Nanobody variants against an archaeal CoA-binding protein

The target, a CoA-binding protein from Archaea (possibly a single domain): MRIAIIGASKNREKFSNKAVRAYKENHHVVFPVNPNEREIEGLACYNSVFEIPLDIDAASIYLPPALGIKVADDIIKKKIKKVYLNPGSESDEIIRKLKKKRIQVLQECSIKAIGIDPEKYK

The starting nanobody, numbered sequentially rather than by an antibody scheme: QVQLQESGGGLVQPGGSLRLSCAASGFVSSITAMRWYRQAPGEEREFVAFITVESGRTNYADSVKGRFTISRDNGKNTLYLQMNSLKPEDTAVYFCVAIDYYNRRSWGQGTQVTVSS

Computed backbone of the complex, before any changes:
């Protein structure tokens, strides 16, 4: 599937970087999103999910709630129908906003959601 | 695979103009977006400009906004960078990059631009 990793990091110790590597290695097409980066793990990185030139099946959010709520509008505009809220990114506000637009919201680690142990990534 | 060949670099005085070209060949139908990057001696590579293939949407680094224009020729699979009002800090090797359906990057070998008074 095509997945956007929102809040992706170049820091390989961060879970958002481990998510890029885990999805890439498990044959998903990965679109890192971070306005401060232009590439992550050999992949093109985008300022916003809306800049991605292809349709996106799912988004995985690695942002604190205050920043995550700002991204929700871009997710809705991009017509993404499935969102992972990783630990620490959850808020009632973002969940309600996404569900109001009939977007599936999964409050879980997106790495574990594909059967991968994030502790295997260094 | 996509192969990229840049051309049009050279020596130019401050305030001058250059137009860079990047010819794409090989599996060009896989390209979804193209970018220009540059690298000055001793520096990391810096994003310059971005264009999407289908919609033609563009984005620019703040340092080049208003001076540089990215464009594509629809029929020739050629990427361009029009560089106006050139400054000494624009001196760098300029790289063309193609992005495919898998979000992978293919790089050209680069073309030198030198802006010197």
């Amino acid at each position: 599937m095509r997945i956007a990793i929102i809040g992706a990091s170049k820091n390989r110790e961060k879970f958002s970087n481990k998510a890029v590597r885990a999805y890439k290695e498990n044959h998903h097409v990965v679109f890192p999103v971070n306005p401060n980066e232009r590439e992550i793990e050999g992949l093109a990185c985008y300022n916003s999910v809306f800049e991605i030139p292809l349709d996106i099946d799912a988004a995985s959010i690695y942002l604190p709630p205050a920043l995550g709520i700002k991204v929700a509008d871009d997710i809705i505009k991009k017509k993404i129908k499935k969102v992972y809220l990783n630990p620490g990114s959850e808020s009632d506000e973002i969940i309600r906003k996404l569900k109001k637009k009939r977007i599936q919201v999964l409050q879980e680690c997106s790495i574990k959601a594909i059967g991968i142990d994030p502790e295997k990534y260094k | 695979q996509v192969q990229l060949q840049e051309s049009g670099g050279g020596l130019v005085q401050p305030g001058g103009s250059l137009r860079l070209s990047c010819a794409a060949s090989g599996f060009v139908s896989s390209i979804t977006a193209m970018r220009w990057y540059r690298q000055a001696p001793g520096e990391e590579r810096e994003f310059v400009a971005f264009i999407t293939v289908e919609s033609g949407r563009t984005n620019y680094a703040d340092s080049v906004k208003g001076r540089f224009t990215i464009s594509r020729d629809n029929g020739k699979n050629t990427l361009y960078l029009q560089m106006n009002s050139l400054k000494p800090e624009d001196t760098a090797v300029y790289f063309c990059v193609a992005i495919d359906y898998y979000n992978r990057r293919s790089w050209g070998q680069g073309t030198q631009v030198t802006v010197s008074s």

All structures and outcomes described here came from computation, not from measurement.

The first variant put lysine in place of the binder's Asn59 (CDR2) and methionine in place of Asn103 (CDR3). Asn59 had hydrogen-bonded to target Arg38 and Glu51. Asn103 had hydrogen-bonded to target Tyr46 and the Val30 and Ala44 backbone, while resting against Phe31. Predicted affinity was far lower than for the starting design, which remained the baseline. No reliable pose emerged. Lost hydrogen bonds were a plausible cause, though neither replacement was tested alone.

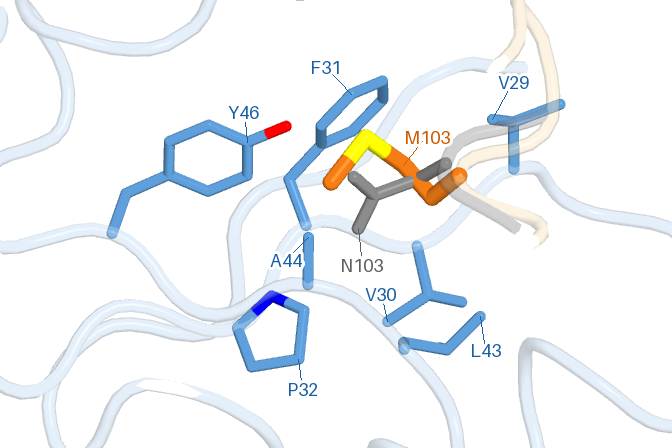
Methionine (orange) in place of binder Asn103 (gray), laid onto the earlier pose, with target residues including Val30, Phe31, Ala44 and Tyr46 in blue. Here and below, any dashes link polar atoms that lie close in one sampled model; a bond that most other predictions lack is treated as absent in the text.

Next came valine in place of binder Arg57 (CDR2), which had hydrogen-bonded to the target's Phe50 backbone, and methionine in place of Tyr101 (CDR3), which had touched target Leu54. The pair seemed to leave predicted affinity intact and was not kept. Val57 made no lasting contact and Met101 only grazed target Val29 and Leu54, suggesting that neither original side chain was essential.

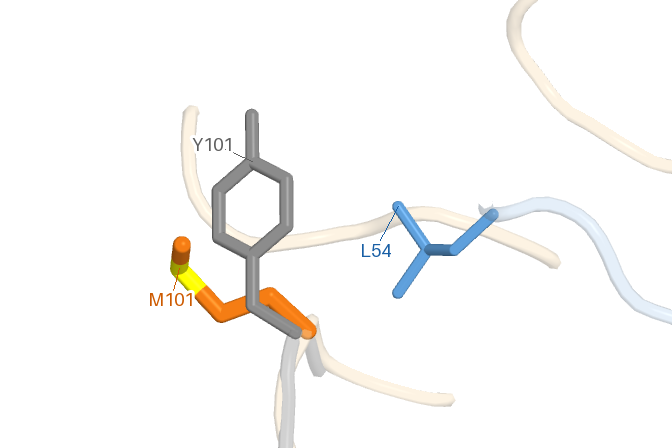
Methionine in place of binder Tyr101, with target Leu54.

Proline was examined in place of binder Arg105 (CDR3), which had formed a salt bridge with target Glu39, hydrogen-bonded to the Gly42 backbone and touched Ala44. Predicted binding was greatly enhanced, and this variant became the baseline. Pro105 lay against target Leu43. Nonpolar contact and a stiffer loop may have outweighed the lost polar interactions.

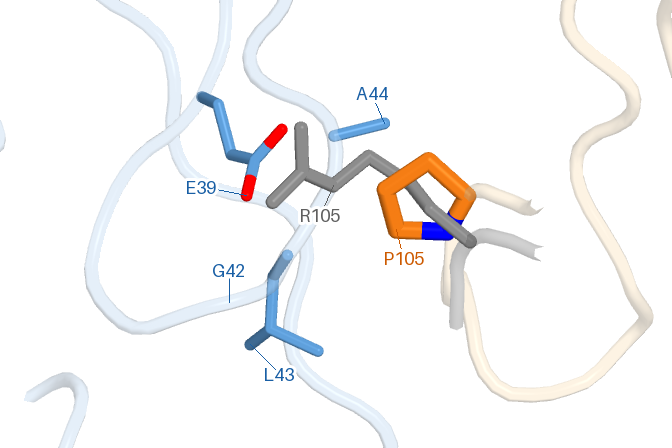
Proline in place of binder Arg105, with target Glu39, Gly42, Leu43 and Ala44.

Asparagine went in place of binder Arg35 (CDR1), and valine in place of Ile99 (CDR3). Arg35 had hydrogen-bonded to the target's Cys45 backbone, close to the like charge of target Arg38, and Ile99 had touched target Ala44. Afterward, the binder was expected to bind far more loosely. It could not be placed with confidence, perhaps because the shorter side chains no longer reached their partners.

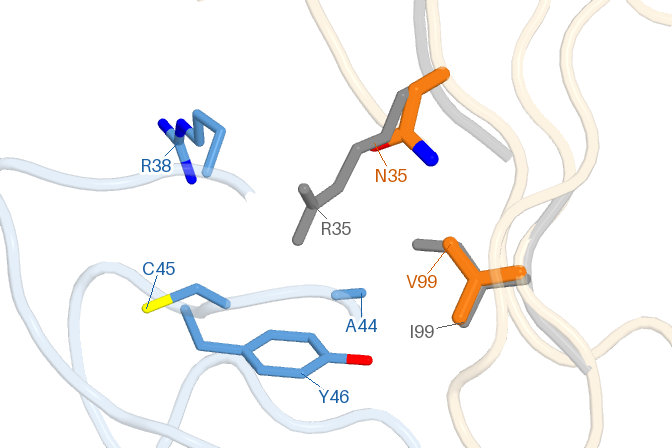
Asparagine and valine in place of binder Arg35 and Ile99, laid onto the earlier pose, with target Arg38, Ala44 and Cys45.

Another variant had leucine in place of both Arg104 and Pro105 in CDR3. Arg104 had brushed target Gly42 and Leu43, and Pro105 had rested on that same leucine. The pair was predicted to leave binding about unchanged, so the baseline stayed. Leu104 remained peripheral, Leu105 touched target Glu39, Leu43 and Ala44, and binder Tyr37 gained a hydrogen bond to the target's Arg38 backbone. Broader packing may have compensated for losing proline's rigidity.

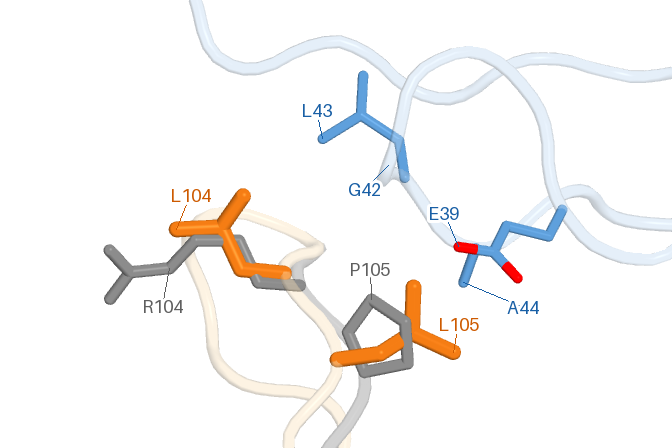
Leucines in place of binder Arg104 and Pro105, with target Glu39, Gly42, Leu43 and Ala44.

Phenylalanine in place of binder Tyr101 was paired with leucine in place of Asn103. Tyr101 had skimmed target Val29, Phe31 and Leu54, while Asn103 had bonded to target Val30, Ala44 and Tyr46. Modelled binding worsened sharply, with no dependable pose. Leucine is close to asparagine in size, but its side chain cannot hydrogen-bond, which probably contributed.

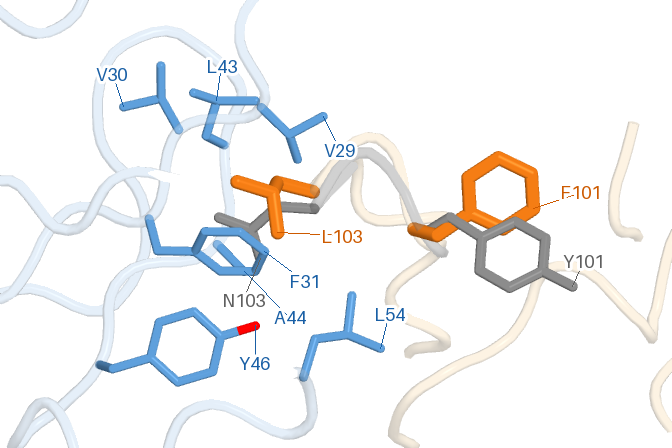
Phenylalanine and leucine in place of binder Tyr101 and Asn103, laid onto the earlier pose, with target Val30, Ala44, Tyr46 and Leu54.

Serine was tried in place of binder Thr32 (CDR1), which had touched target Pro53 and Leu54, along with glycine in place of the hydrogen-bonding Asn103. Computed affinity was far lower than the baseline's, and the pose was uncertain. Glycine removed the amide and may have loosened the loop, although serine's share of the loss was unknown.

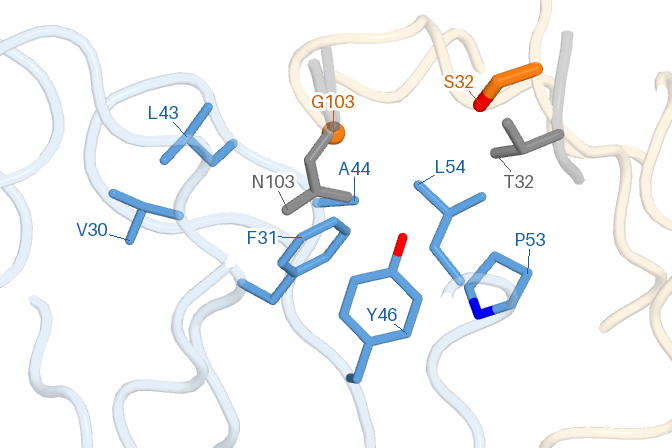
Serine and glycine in place of binder Thr32 and Asn103, with target Val30, Ala44, Tyr46, Pro53 and Leu54.

Threonine in place of binder Val28 (CDR1) came with tyrosine in place of Arg57. Val28 had made no steady contact. Arg57 had hydrogen-bonded to the target's Phe50 and Ile52 backbone, near the positive charge of target Lys78. The pair seemed to enhance predicted affinity, and both entered the baseline. Tyr57 lay against target Phe50 and Glu51 and hydrogen-bonded to the latter, while Thr28 stayed out of contact. Ring packing and relief of charge repulsion were plausible reasons, though the tyrosine was not tested alone.

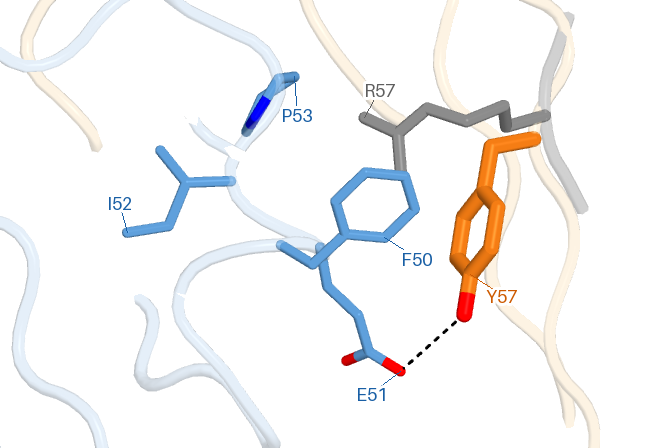
Tyrosine in place of binder Arg57, with target Phe50, Glu51, Ile52 and Pro53.

Histidine was examined in place of both Arg35 and the binder's own Phe50 (CDR2). The arginine had bonded to the target's Arg38 and Cys45 backbone, and the phenylalanine had touched target Tyr46 and Glu51. Predicted binding was greatly diminished. His35 had no stable contact, His50 only grazed target Glu51, and binder Tyr57 stopped packing against that glutamate. Histidine probably lacked arginine's reach.

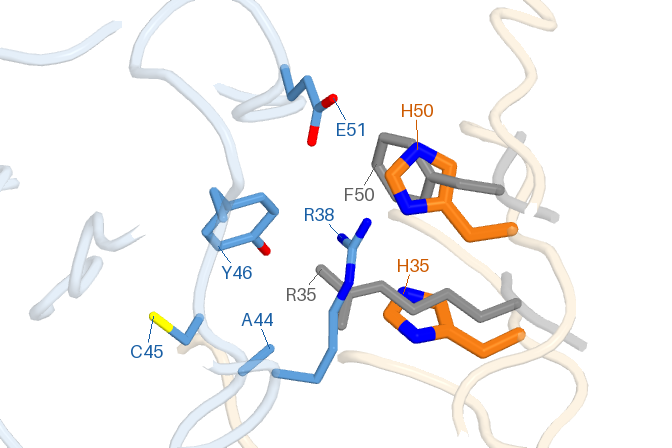
Histidines in place of binder Arg35 and Phe50, with target Arg38, Cys45, Tyr46 and Glu51.

Tyrosine alone then went in place of binder Arg35, the partner of the target's Arg38 and Cys45 backbone. After this replacement, the binder was expected to bind far more loosely. Tyr35 bonded to the target's Glu51 backbone and touched Pro53 in a shifted pose. Binder Phe50 gained contact with target Pro53 as binder Thr32 lost it, and framework Tyr37 and Phe47 lost their packing on target Arg38. Arg35 therefore seemed to help position the binder.

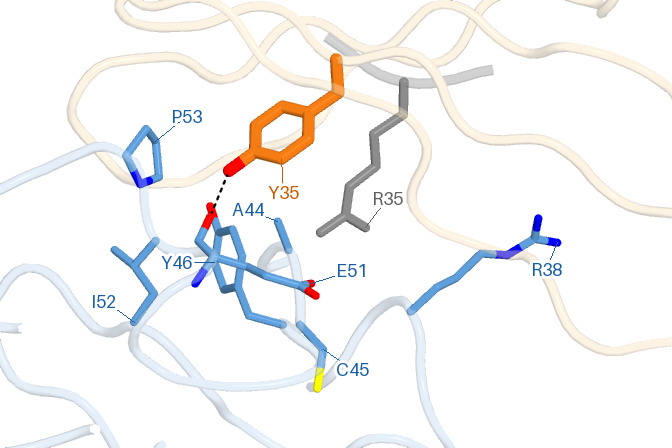
Tyrosine in place of binder Arg35, with target Arg38, Cys45, Glu51 and Pro53.

Serine was also tried in place of binder Arg35, starting from the same backbone hydrogen bonds. It was predicted to weaken binding severely, and no convincing pose formed. A small polar group apparently could not stand in for a long, charged hydrogen-bond donor.

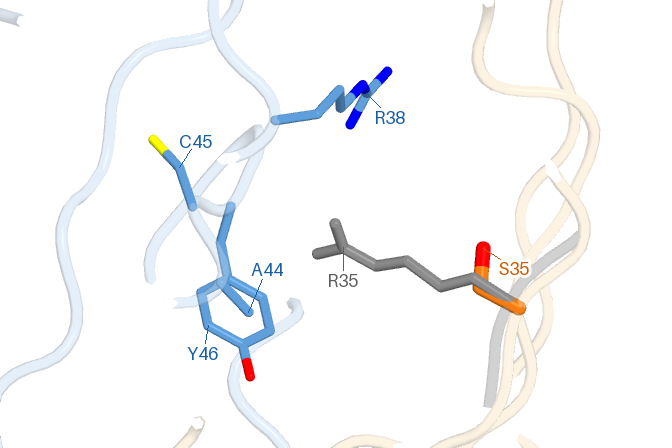
Serine in place of binder Arg35, laid onto the earlier pose, with target Arg38, Ala44, Cys45 and Tyr46.

Valine in place of binder Thr32 accompanied tryptophan in place of Thr52 (CDR2). Both threonines had touched target Pro53, and Thr32 also target Leu54. Modelled binding improved, and both replacements joined the baseline. Val32 kept the old contacts, while Trp52 covered target Glu51, Ile52 and Pro53 and bonded to the Glu51 backbone. The larger nonpolar surface may have helped, but other contacts moved too. Target Arg38 gained binder Arg45 and lost binder Arg35 and Phe47, target Glu39 gained binder Pro105 and Trp107, and target Tyr46 lost binder Phe50.

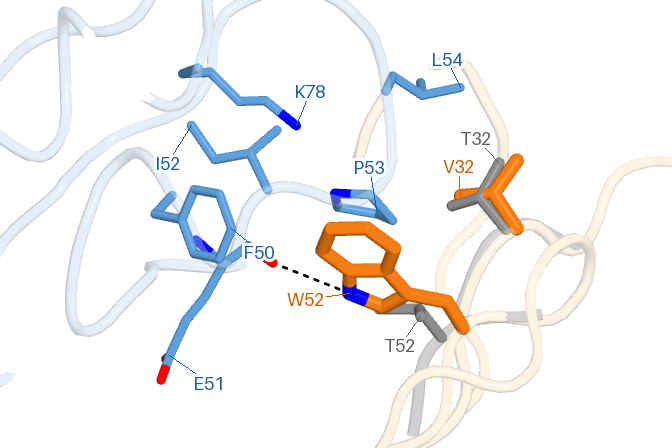
Valine and tryptophan in place of binder Thr32 and Thr52, with target Glu51, Ile52, Pro53 and Leu54.

The next variant had only tyrosine in place of binder Asn103, which had still bonded to target Val30, Ala44 and Tyr46. Predicted affinity was far lower than the baseline's. No trustworthy pose emerged, suggesting that the bulky ring could not reproduce the amide's close fit against the target backbone.

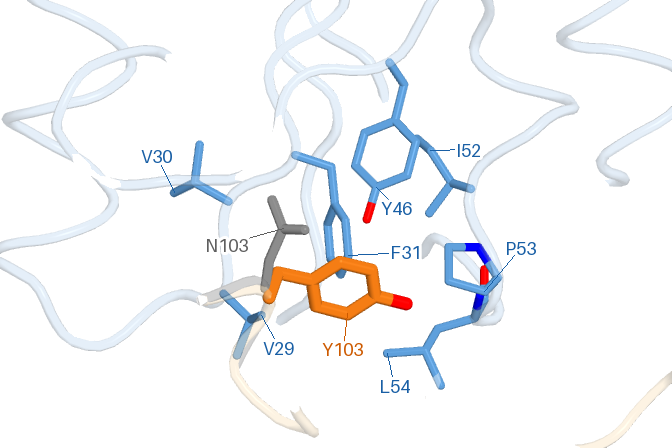
Tyrosine in place of binder Asn103, laid onto the earlier pose, with target Val29, Val30, Phe31 and Tyr46.

Phenylalanine went in place of binder Arg104, which had lightly touched target Gly42 and Leu43. It seemed to leave computed affinity intact and was not kept. Phe104 settled against target Leu43, but extra packing from this position apparently added little.

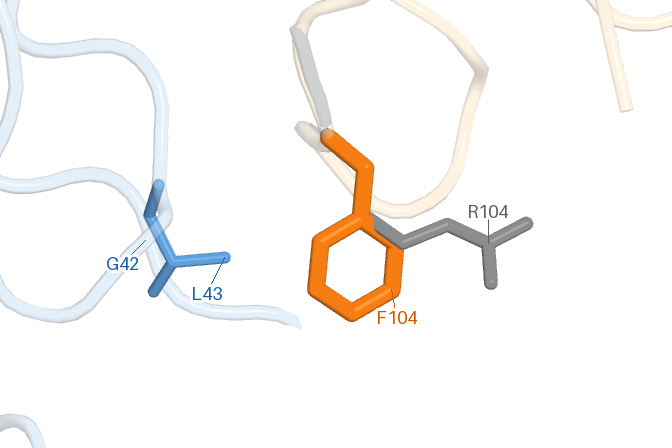
Phenylalanine in place of binder Arg104, with target Gly42 and Leu43.

Histidine in place of binder Tyr101 was examined with valine in place of Pro105. Tyr101 had brushed target Val29 and Leu54, and Pro105 had rested on target Glu39 and Leu43. Predicted binding was greatly diminished. His101 kept the faint contacts, while Val105 touched target Glu39 and Ala44 and made a backbone hydrogen bond with Gly42, but left Leu43. Contacts around target Arg38 rearranged, and binder Asn59 lost its bond to target Glu51. These losses may have mattered, but neither replacement could be singled out.

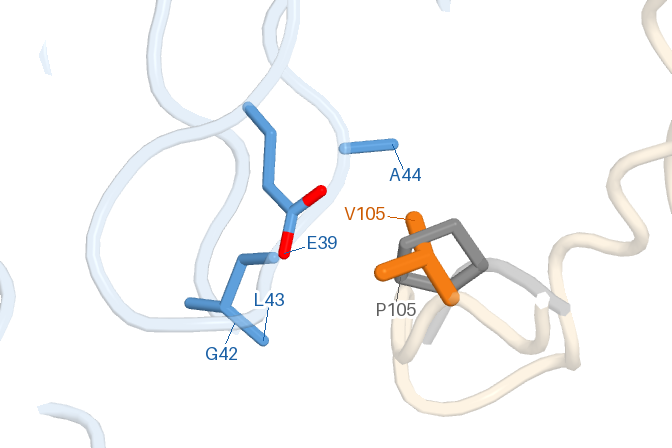
Valine in place of binder Pro105, with target Glu39, Gly42, Leu43 and Ala44.

Lysine went in place of binder Phe50, which had lain against target Glu51. With this change, the binder was expected to bind more loosely. Lys50 formed a salt bridge with that glutamate, but binder Trp52 and Asn59 lost their hydrogen bonds to it, and binder Arg35 lost its bond to target Cys45. The charge pair apparently cost more than it supplied.

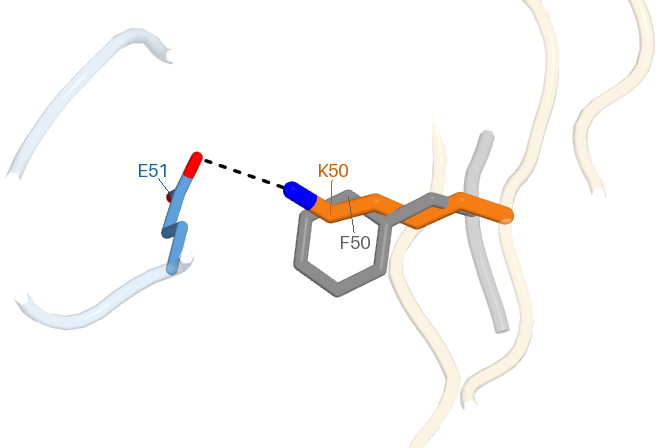
Lysine in place of binder Phe50, with target Glu51.

Serine in place of binder Ala33 (CDR1) was combined with leucine in place of Pro105. Ala33 had touched target Pro53, and Pro105 target Glu39 and Leu43. The pair was predicted to weaken binding. Ser33 scarcely reached target Pro53, while Leu105 added target Ala44. Binder Phe47 took over from Arg45 against target Arg38, and binder Trp107 lost its bond to target Glu39. Leu105 had been tolerated earlier, in a different setting, which tentatively implicated the polar serine.

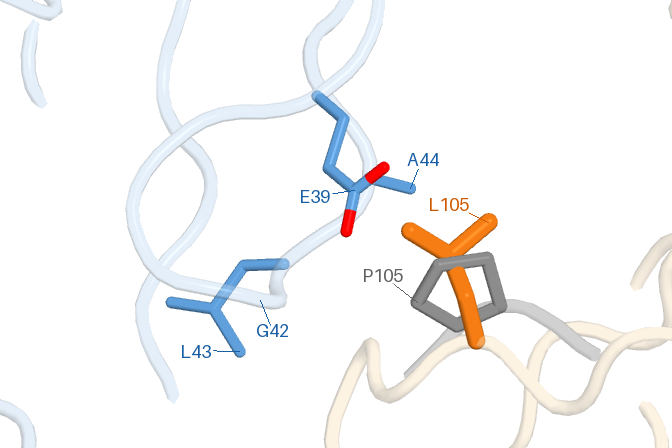
Leucine in place of binder Pro105, with target Glu39, Gly42, Leu43 and Ala44.

The best design carried Thr28, Val32, Trp52, Tyr57 and Pro105, had a confidently modelled interface, and was predicted to bind far better than the start: QVQLQESGGGLVQPGGSLRLSCAASGFTSSIVAMRWYRQAPGEEREFVAFIWVESGYTNYADSVKGRFTISRDNGKNTLYLQMNSLKPEDTAVYFCVAIDYYNRPSWGQGTQVTVSS

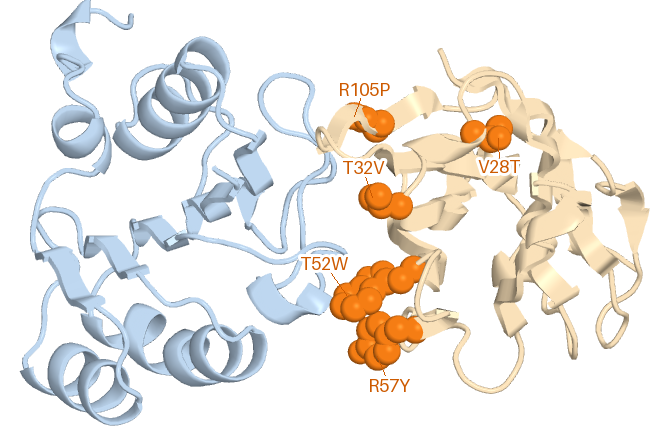
The final complex, with the target pale blue, the binder pale orange and the side chains changed from the start as orange spheres.

Overall, the predictions favored keeping binder Asn103 and Arg35, a compact amide and a long donor that both hydrogen-bonded to the target's backbone. Every variant that replaced either fared far worse. They also favored nonpolar cover over target Glu51 to Leu54, supplied by binder Val32, Ala33, Phe50 and Trp52, with Asn59 bonding to the glutamate. Binder position 105 did well with proline against target Leu43, while framework Tyr37, Arg45 and Trp107 lay around target Arg38. Binder Tyr57 was favored together with Thr28, although neither was among the final contacts, and position 104 tolerated large nonpolar side chains. The predictions argued against lysine at binder position 50, possibly against serine at 33, and against gaining a new contact at the expense of established hydrogen bonds.